# Tuning a minibinder against an actinomycete thioesterase

The target is a thioesterase from Actinomycetes: MAHYRCDYPMRWSDMDAYGHVNNVQYLRFFEDARIEAFAAHQAGEGDKSLLDTGILVARHEIEYVKPLKWRPEPVHIDLWITTIKGARIDVGYEVYDEHPGEERVRYALAASTLVIYDLVSERPKRISHADVERLEALRGEPVPFRMRRAQ

The starting minibinder is: MKYKIKMIELNIIPKEGDKYDLEFVFFVEDENGKEKVVTFAFENLSEEEAQEVLDEKDKIEEEMQELLPEYIEKGKSKYKASYIDGKLYIEN

Here is the predicted structure of the unmutated complex.
Amino acid sequence: MAHYRCDYPMRWSDMDAYGHVNNVQYLRFFEDARIEAFAAHQAGEGDKSLLDTGILVARHEIEYVKPLKWRPEPVHIDLWITTIKGARIDVGYEVYDEHPGEERVRYALAASTLVIYDLVSERPKRISHADVERLEALRGEPVPFRMRRAQ
Amino acid sequence: MKYKIKMIELNIIPKEGDKYDLEFVFFVEDENGKEKVVTFAFENLSEEEAQEVLDEKDKIEEEMQELLPEYIEKGKSKYKASYIDGKLYIEN
């Protein structure tokens, strides 16, 4: 399983009244991680890359697990791909701390639904085979949201 | 009045006592291009209650979208939701 691992500082200005990371900061973590991961894993055919296309974030699903308090040290963000189909990419995220010899501390799990589109026509655009192949390196399991479907 | 509505977030928020809030967050645009965010939230659900809602989240989202025009005019940004015997209720 190959997650793309990022480290990002928390901005003091994005804390809520209780000193915890608010929704806006989480969405910013996810956006920064997407930009970084896609830049590292896109095919460079011709003059166009995946980042030169439009990316519409259709929706987020976020499960908050544990409050994340501001501190100067960065937090870890893992990003991986759960689905690639046509113009659609489903992305998973985990926000956590990890220290040697200790169990990982999870703060949030999230999923985003992305639609790739042509900026000129403003229509959904099928992701190129080359880009799919590159992004497959980040393929991982469905996001392990604690709230599961009943069997 | 006609609205362009889409769900942009689903938030699962743990609360004290193994309880959960579930927030269905909608982006709304009216005919004049005026934009608004409206949340329908289930509050203080048991784990079992939250699982029931999430198992039917797509159905509940559709029902919420059908109800939203009525609540957009009331002016609040957040309304309390209940899901009882497979039926959705939204408080004023």
């Amino acid at each position: 399983m190959a997650h793309y691992r990022c480290d990002y500082p928390m901005r003091w200005s994005d804390m809520d009244a209780y000193g915890h990371v608010n929704n806006v900061q989480y969405l910013r973590f996810f956006e920064d991680a997407r930009i970084e991961a896609f830049a590292a894993h896109q095919a460079g055919e011709g003059d166009k890359s995946l980042l030169d296309t439009g990316i519409l974030v259709a929706r987020h699903e976020i499960e908050y697990v544990k409050p994340l308090k501001w501190r100067p040290e960065p937090v870890h963000i893992d990003l991986w791909i759960t689905t690639i189909k046509g113009a659609r990419i489903d992305v998973g995220y985990e926000v956590y701390d990890e220290h040697p010899g200790e169990e990982r501390v999870r703060y949030a799990l999230a999923a985003s639904t992305l639609v790739i589109y042509d900026l000129v026509s403003e229509r959904p655009k099928r992701i190129s085979h080359a880009d799919v192949e590159r992004l497959e390196a980040l393929r991982g399991e469905p996001v392990p949201f604690r709230m599961r479907r009943a069997q | 009045m006609k609205y362009k509505i889409k769900m942009i977030e689903l938030n699962i928020i743990p609360k004290e006592g193994d309880k959960y809030d579930l927030e269905f967050v909608f982006f709304v645009e009216d005919e004049n291009g005026k934009e608004k965010v409206v949340t329908f939230a289930f509050e203080n659900l048991s784990e079992e209650e939250a699982q029931e809602v999430l198992d039917e989240k797509d159905k509940i989202e559709e029902e919420m979208q059908e109800l939203l025009p009525e609540y957009i005019e009331k002016g609040k940004s957040k309304y309390k939701a209940s899901y009882i015997d497979g039926k959705l209720y939204i408080e004023n």

All structures and binding changes here are computed predictions, not measurements.

## The binder's first strand and its helix

Here is the call for Q51T: predicted binding is about flat. Binder Gln51 lies against target Met147, Arg148 and Arg149, while the shorter threonine reaches only Arg149. The lost contacts apparently matter little here, and the starting design remains the reference.

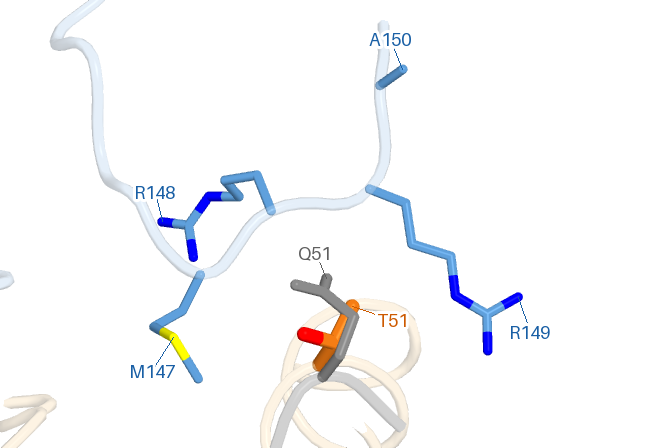
Q51T, with the old side chain gray, the new one orange, and target Met147, Arg148, Arg149 and Ala150 blue. Dashes in these pictures mark polar contacts in a single prediction; the text goes by what most predictions agree on, which may be fewer bonds.

Annotation for L10R+D55N: predicted to enhance affinity. Binder Arg10 keeps leucine's backbone hydrogen bonds to target His60 and Ile62 and adds a salt bridge to target Glu61, despite the target's nearby Arg59 and Arg148. Binder Met7 and Ile8 also gain contacts, while position 55 loses its faint ones. The strand looks the likelier source of the gain, but neither edit is isolated. This candidate becomes the reference.

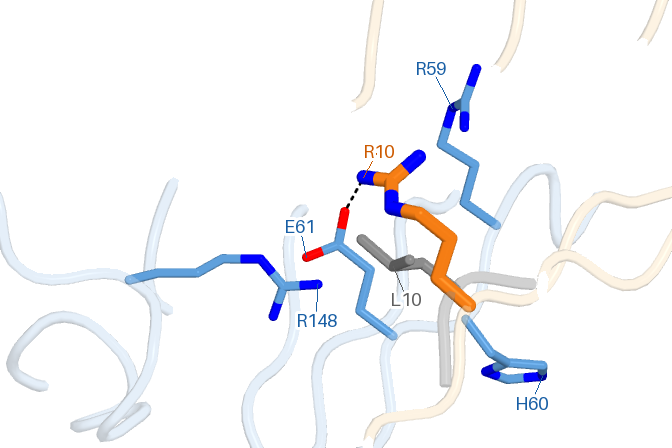
L10R beside target Arg59, His60, Glu61 and Arg148.

L54N+E61D, placed in the reference, shifts predicted binding sharply for the worse. Binder Leu54 normally rests on target Met147, and binder Glu61 pairs with target Arg59. Making the first polar and shortening the second could weaken both helix contacts, but the candidate cannot be placed reliably enough to tell.

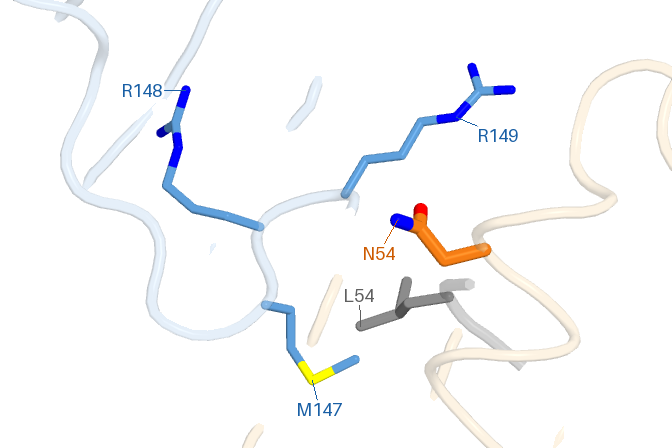
L54N with target Met147, Arg148 and Arg149.

The predicted outcome of R10S is a loss of binding. Serine keeps the backbone bonds but gives up both the packing and the salt bridge with target Glu61, suggesting that the side chain adds something beyond strand pairing.

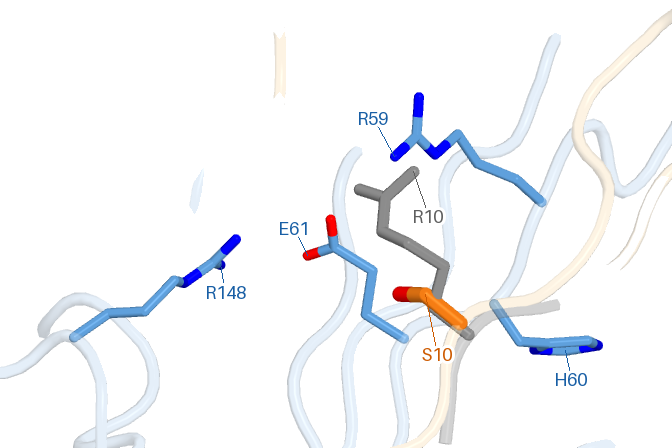
R10S with target Arg59, His60, Glu61 and Arg148.

I8V+E61L, compared with the reference, is predicted to reduce affinity greatly. Binder Ile8 makes backbone bonds to target Ala58 and His60 and leans on Arg59. Valine trims that side chain, while leucine removes the binder's counter-charge to the same arginine. No dependable bound structure emerges, so the damage cannot be apportioned.

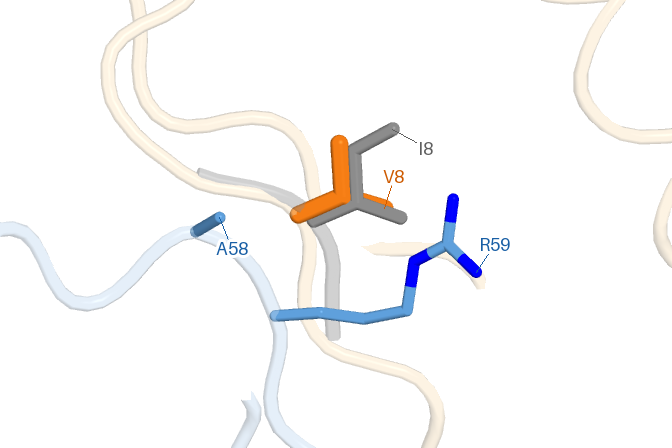
I8V with target Ala58 and Arg59.

For Y20F+L54F, the call is that predicted binding goes down. On the binder's second strand, removing the Tyr20 hydroxyl costs a hydrogen bond to target Arg146. Binder Phe54 keeps target Met147 and adds Arg148, but binder Met7 and Ile8 lose contacts. Either the missing hydroxyl or the extra bulk could be responsible.

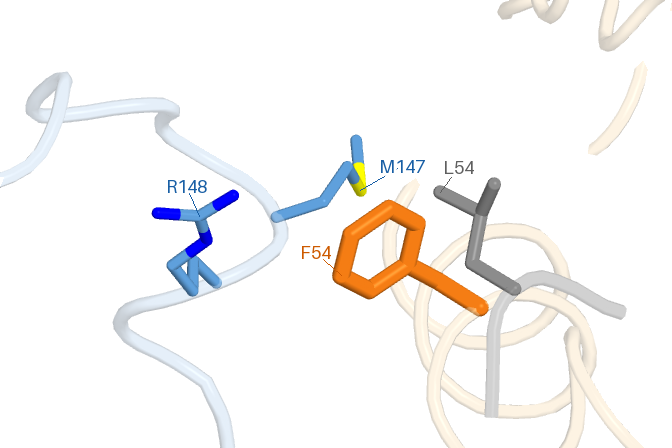
L54F with target Met147 and Arg148.

Annotation for E9P+R10L: strongly affinity-reducing in the prediction. Binder Glu9 hydrogen-bonds to target Asn23 and touches Ile62, whereas proline only grazes the target. Leu10 keeps its backbone bonds without the salt bridge, and binder Ile8 loses its backbone bonds altogether. Proline, which has no amide hydrogen and a constrained backbone, plausibly distorts the strand.

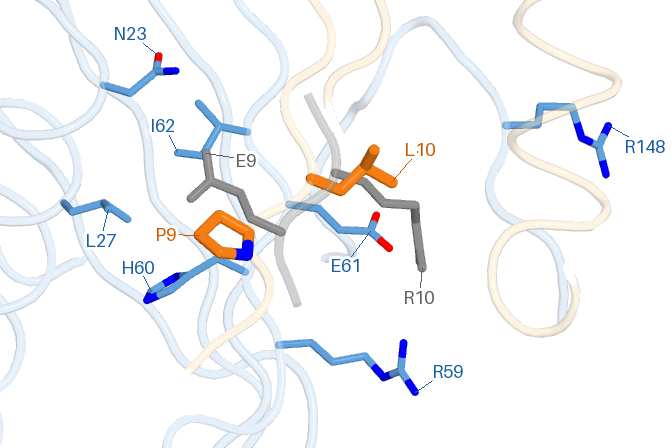
E9P+R10L with target Asn23, Leu27, His60, Glu61 and Ile62.

R10A+Q51S, placed in the reference, gives a large unfavorable shift in modelled binding. Alanine cannot form Arg10's salt bridge, and serine may be too short for Gln51's hydrogen bond to the target Met147 backbone. The bound arrangement is too uncertain to confirm either idea.

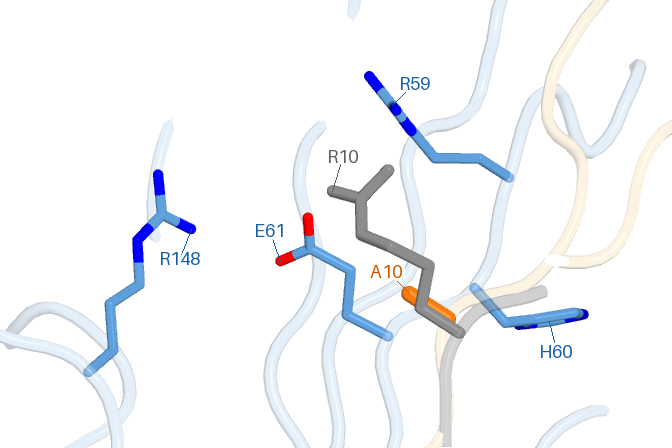
R10A with target Arg59, His60, Glu61 and Arg148.

## Around target Arg59 and the paired strands

The expected outcome of E61S is weaker binding. Binder Glu61 loses its salt bridge to target Arg59, and serine finds no lasting contact in exchange. As a single edit, this is direct evidence that the glutamate contributes, probably through charge pairing.

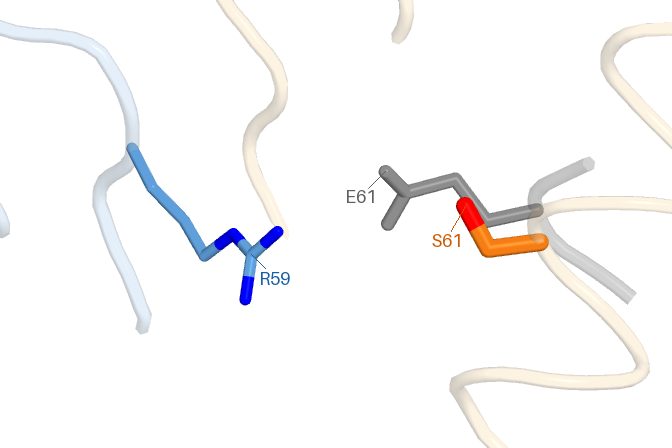
E61S with target Arg59.

I12M+E61M is predicted to reduce affinity far below that of the reference. Binder Met12 reproduces isoleucine's backbone bonds and its packing on target Glu63 and Met147. Binder Met61 merely brushes target Arg59. The missing salt bridge is the obvious suspect, though the contacts do not explain the size of the drop.

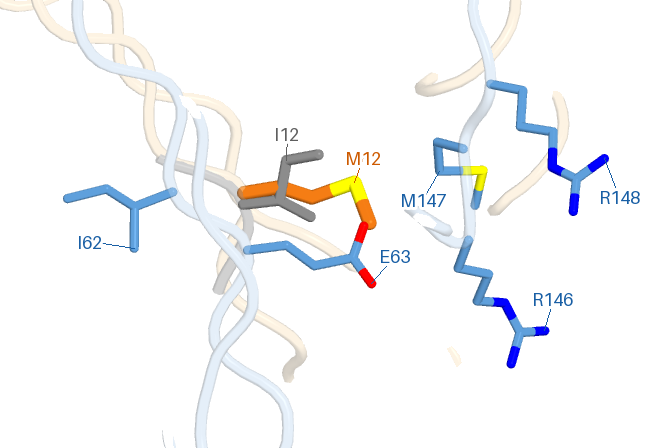
I12M with target Ile62, Glu63 and Met147.

Here is the call for P14L: predicted binding is up. Binder Pro14 rests against target Tyr64, whereas leucine forms a backbone hydrogen bond with it. Replacing proline supplies an amide hydrogen, which probably lets the strand pairing extend. Leu14 is carried into the new reference.

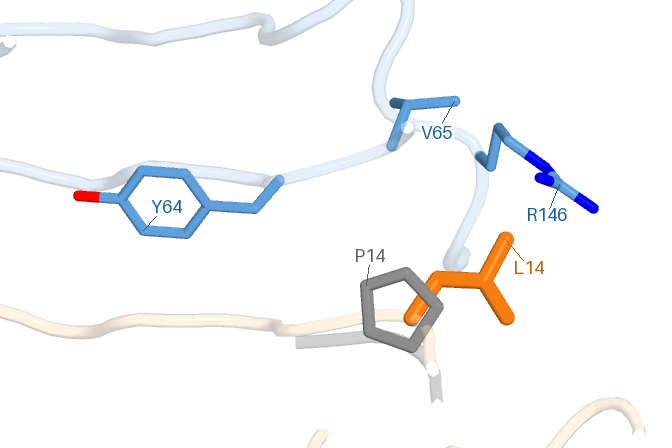
P14L with target Tyr64, Val65 and Arg146.

Annotation for E9Q+R10L: expected to enhance affinity. Binder Gln9 keeps contact with target His60 but leaves Ile62. Leu10 still lies on target Glu61, whose salt bridge passes to binder Lys57, and binder Leu54 gains a backbone bond to target Ala150.

Arginine at position 10 is thus dispensable, perhaps because lysine can supply the charge. That also points to proline as the trouble in E9P+R10L, although the reference has changed since. Both edits are carried forward.

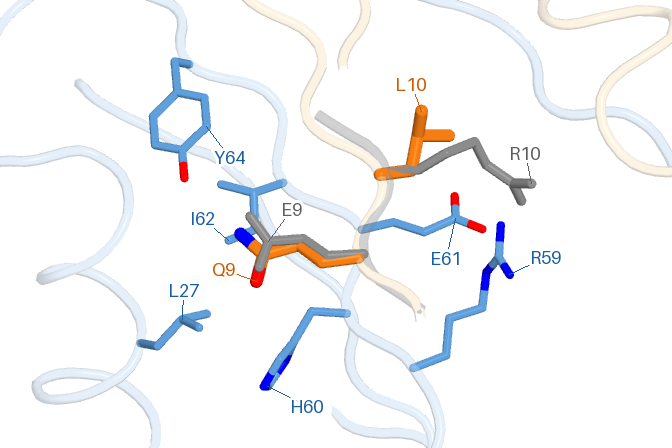
E9Q+R10L with target Arg59, His60, Glu61 and Ile62.

## The helix and the target's C-terminal tail

A50R+D58E, placed in the reference, shifts predicted binding steeply downward. Binder Ala50 just skims target Met147, while arginine presses against the like-charged target Arg146. Binder Tyr20 and Gln51 lose tail contacts, and position 58 loses its light touch on target Gln151. Repulsion and crowding at position 50 are plausible causes, though not isolated.

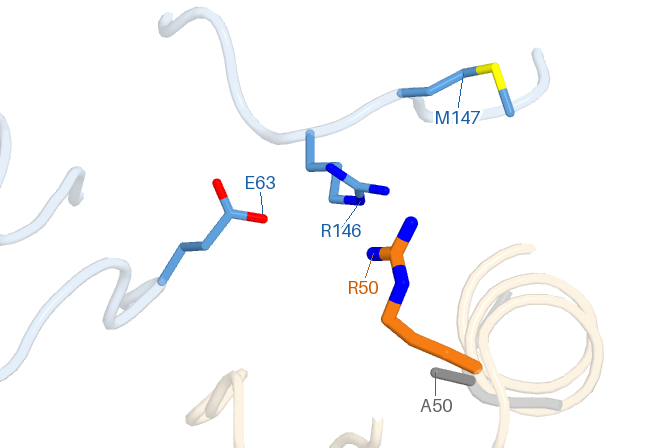
A50R with target Glu63, Arg146 and Met147.

The modelled outcome of L14P+K57Q is a loss of binding. Proline again forfeits the backbone bond to target Tyr64. Binder Gln57 hydrogen-bonds to target Glu61 and Arg148, replacing lysine's salt bridge and its packing on Arg149 and Ala150. Binder Met7 also loses its contacts. Proline's earlier showing could account for the decline, so glutamine's share is unclear.

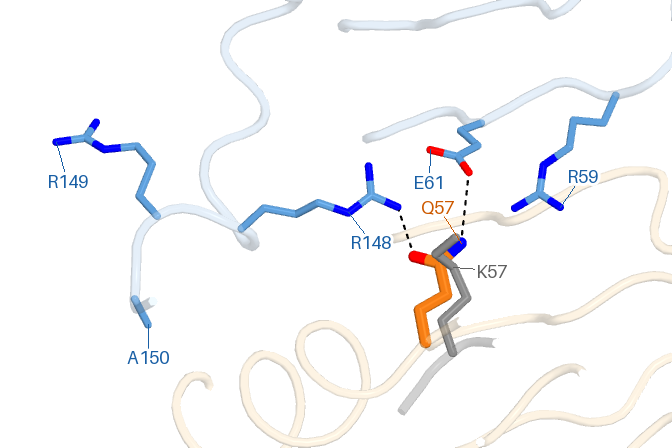
K57Q with target Arg59, Glu61, Arg148, Arg149 and Ala150.

N55D+E61M, compared with the reference, is predicted to reduce affinity. Binder position 55 stays marginal, Met61 touches target Arg59 without pairing its charge, and binder Leu54 loses its backbone bond. Binder Asp58 picks up a salt bridge to Arg59, apparently without making up the difference.

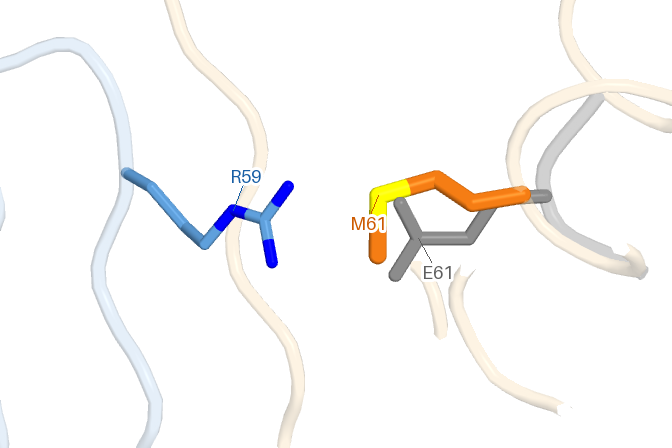
E61M with target Arg59.

The call for L54F+E61Q is that predicted binding is down. Binder Phe54 spreads over target Phe145, Met147 and Arg148 but loses the backbone bond to Ala150. Binder Gln61 offers target Arg59 only a hydrogen bond, and binder Leu14 loses its bond to target Tyr64. Broader packing seems not to offset these losses.

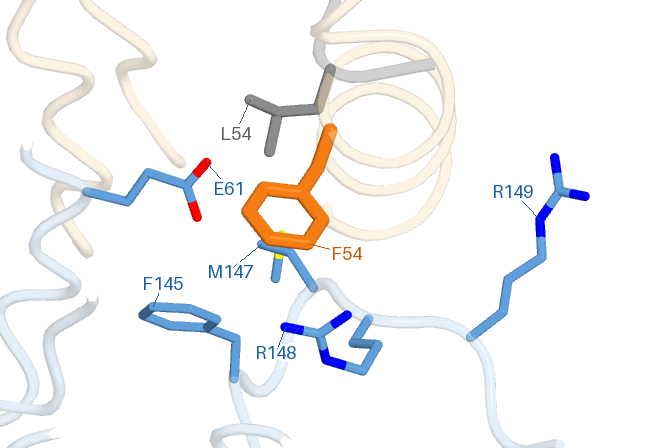
L54F with target Phe145, Met147 and Arg148.

## What this target wants

The best design carries E9Q+P14L+D55N, with position 10 back at leucine, and is predicted to bind far better than the start: MKYKIKMIQLNIILKEGDKYDLEFVFFVEDENGKEKVVTFAFENLSEEEAQEVLNEKDKIEEEMQELLPEYIEKGKSKYKASYIDGKLYIEN

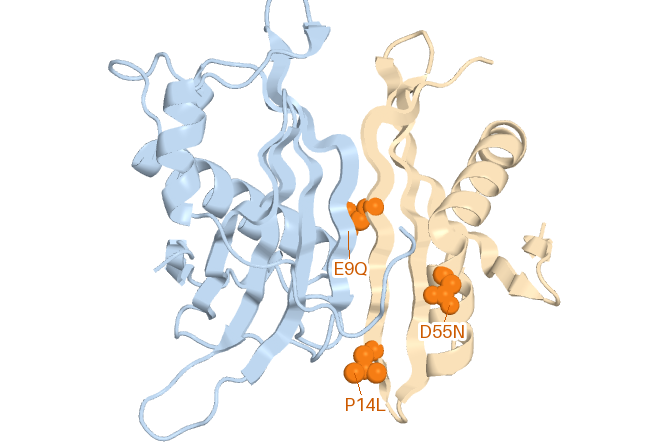
The final complex, with the target pale blue, the binder pale orange, and side chains that differ from the start as orange spheres.

The predictions favor a continuous binder strand whose residues 8, 10, 12 and 14 pair with the backbone of target Ala58, His60, Ile62 and Tyr64. They favor leucine over proline at 14 and argue against proline at 9. Position 10 does best with a side chain long enough to lie on target Glu61, such as leucine or arginine, and worse with serine or alanine.

On the binder helix, they favor Glu61 opposite target Arg59, since every candidate replacing it fares worse, and Lys57 opposite target Glu61. Binder Tyr20, Glu47, Gln51 and Leu54 gather around target Met147, with threonine tolerated at 51. On the weaker evidence of paired edits, they favor keeping Ile8, Ile12 and Tyr20, and avoiding asparagine or phenylalanine at 54 and a bulky positive residue at 50, beside target Arg146.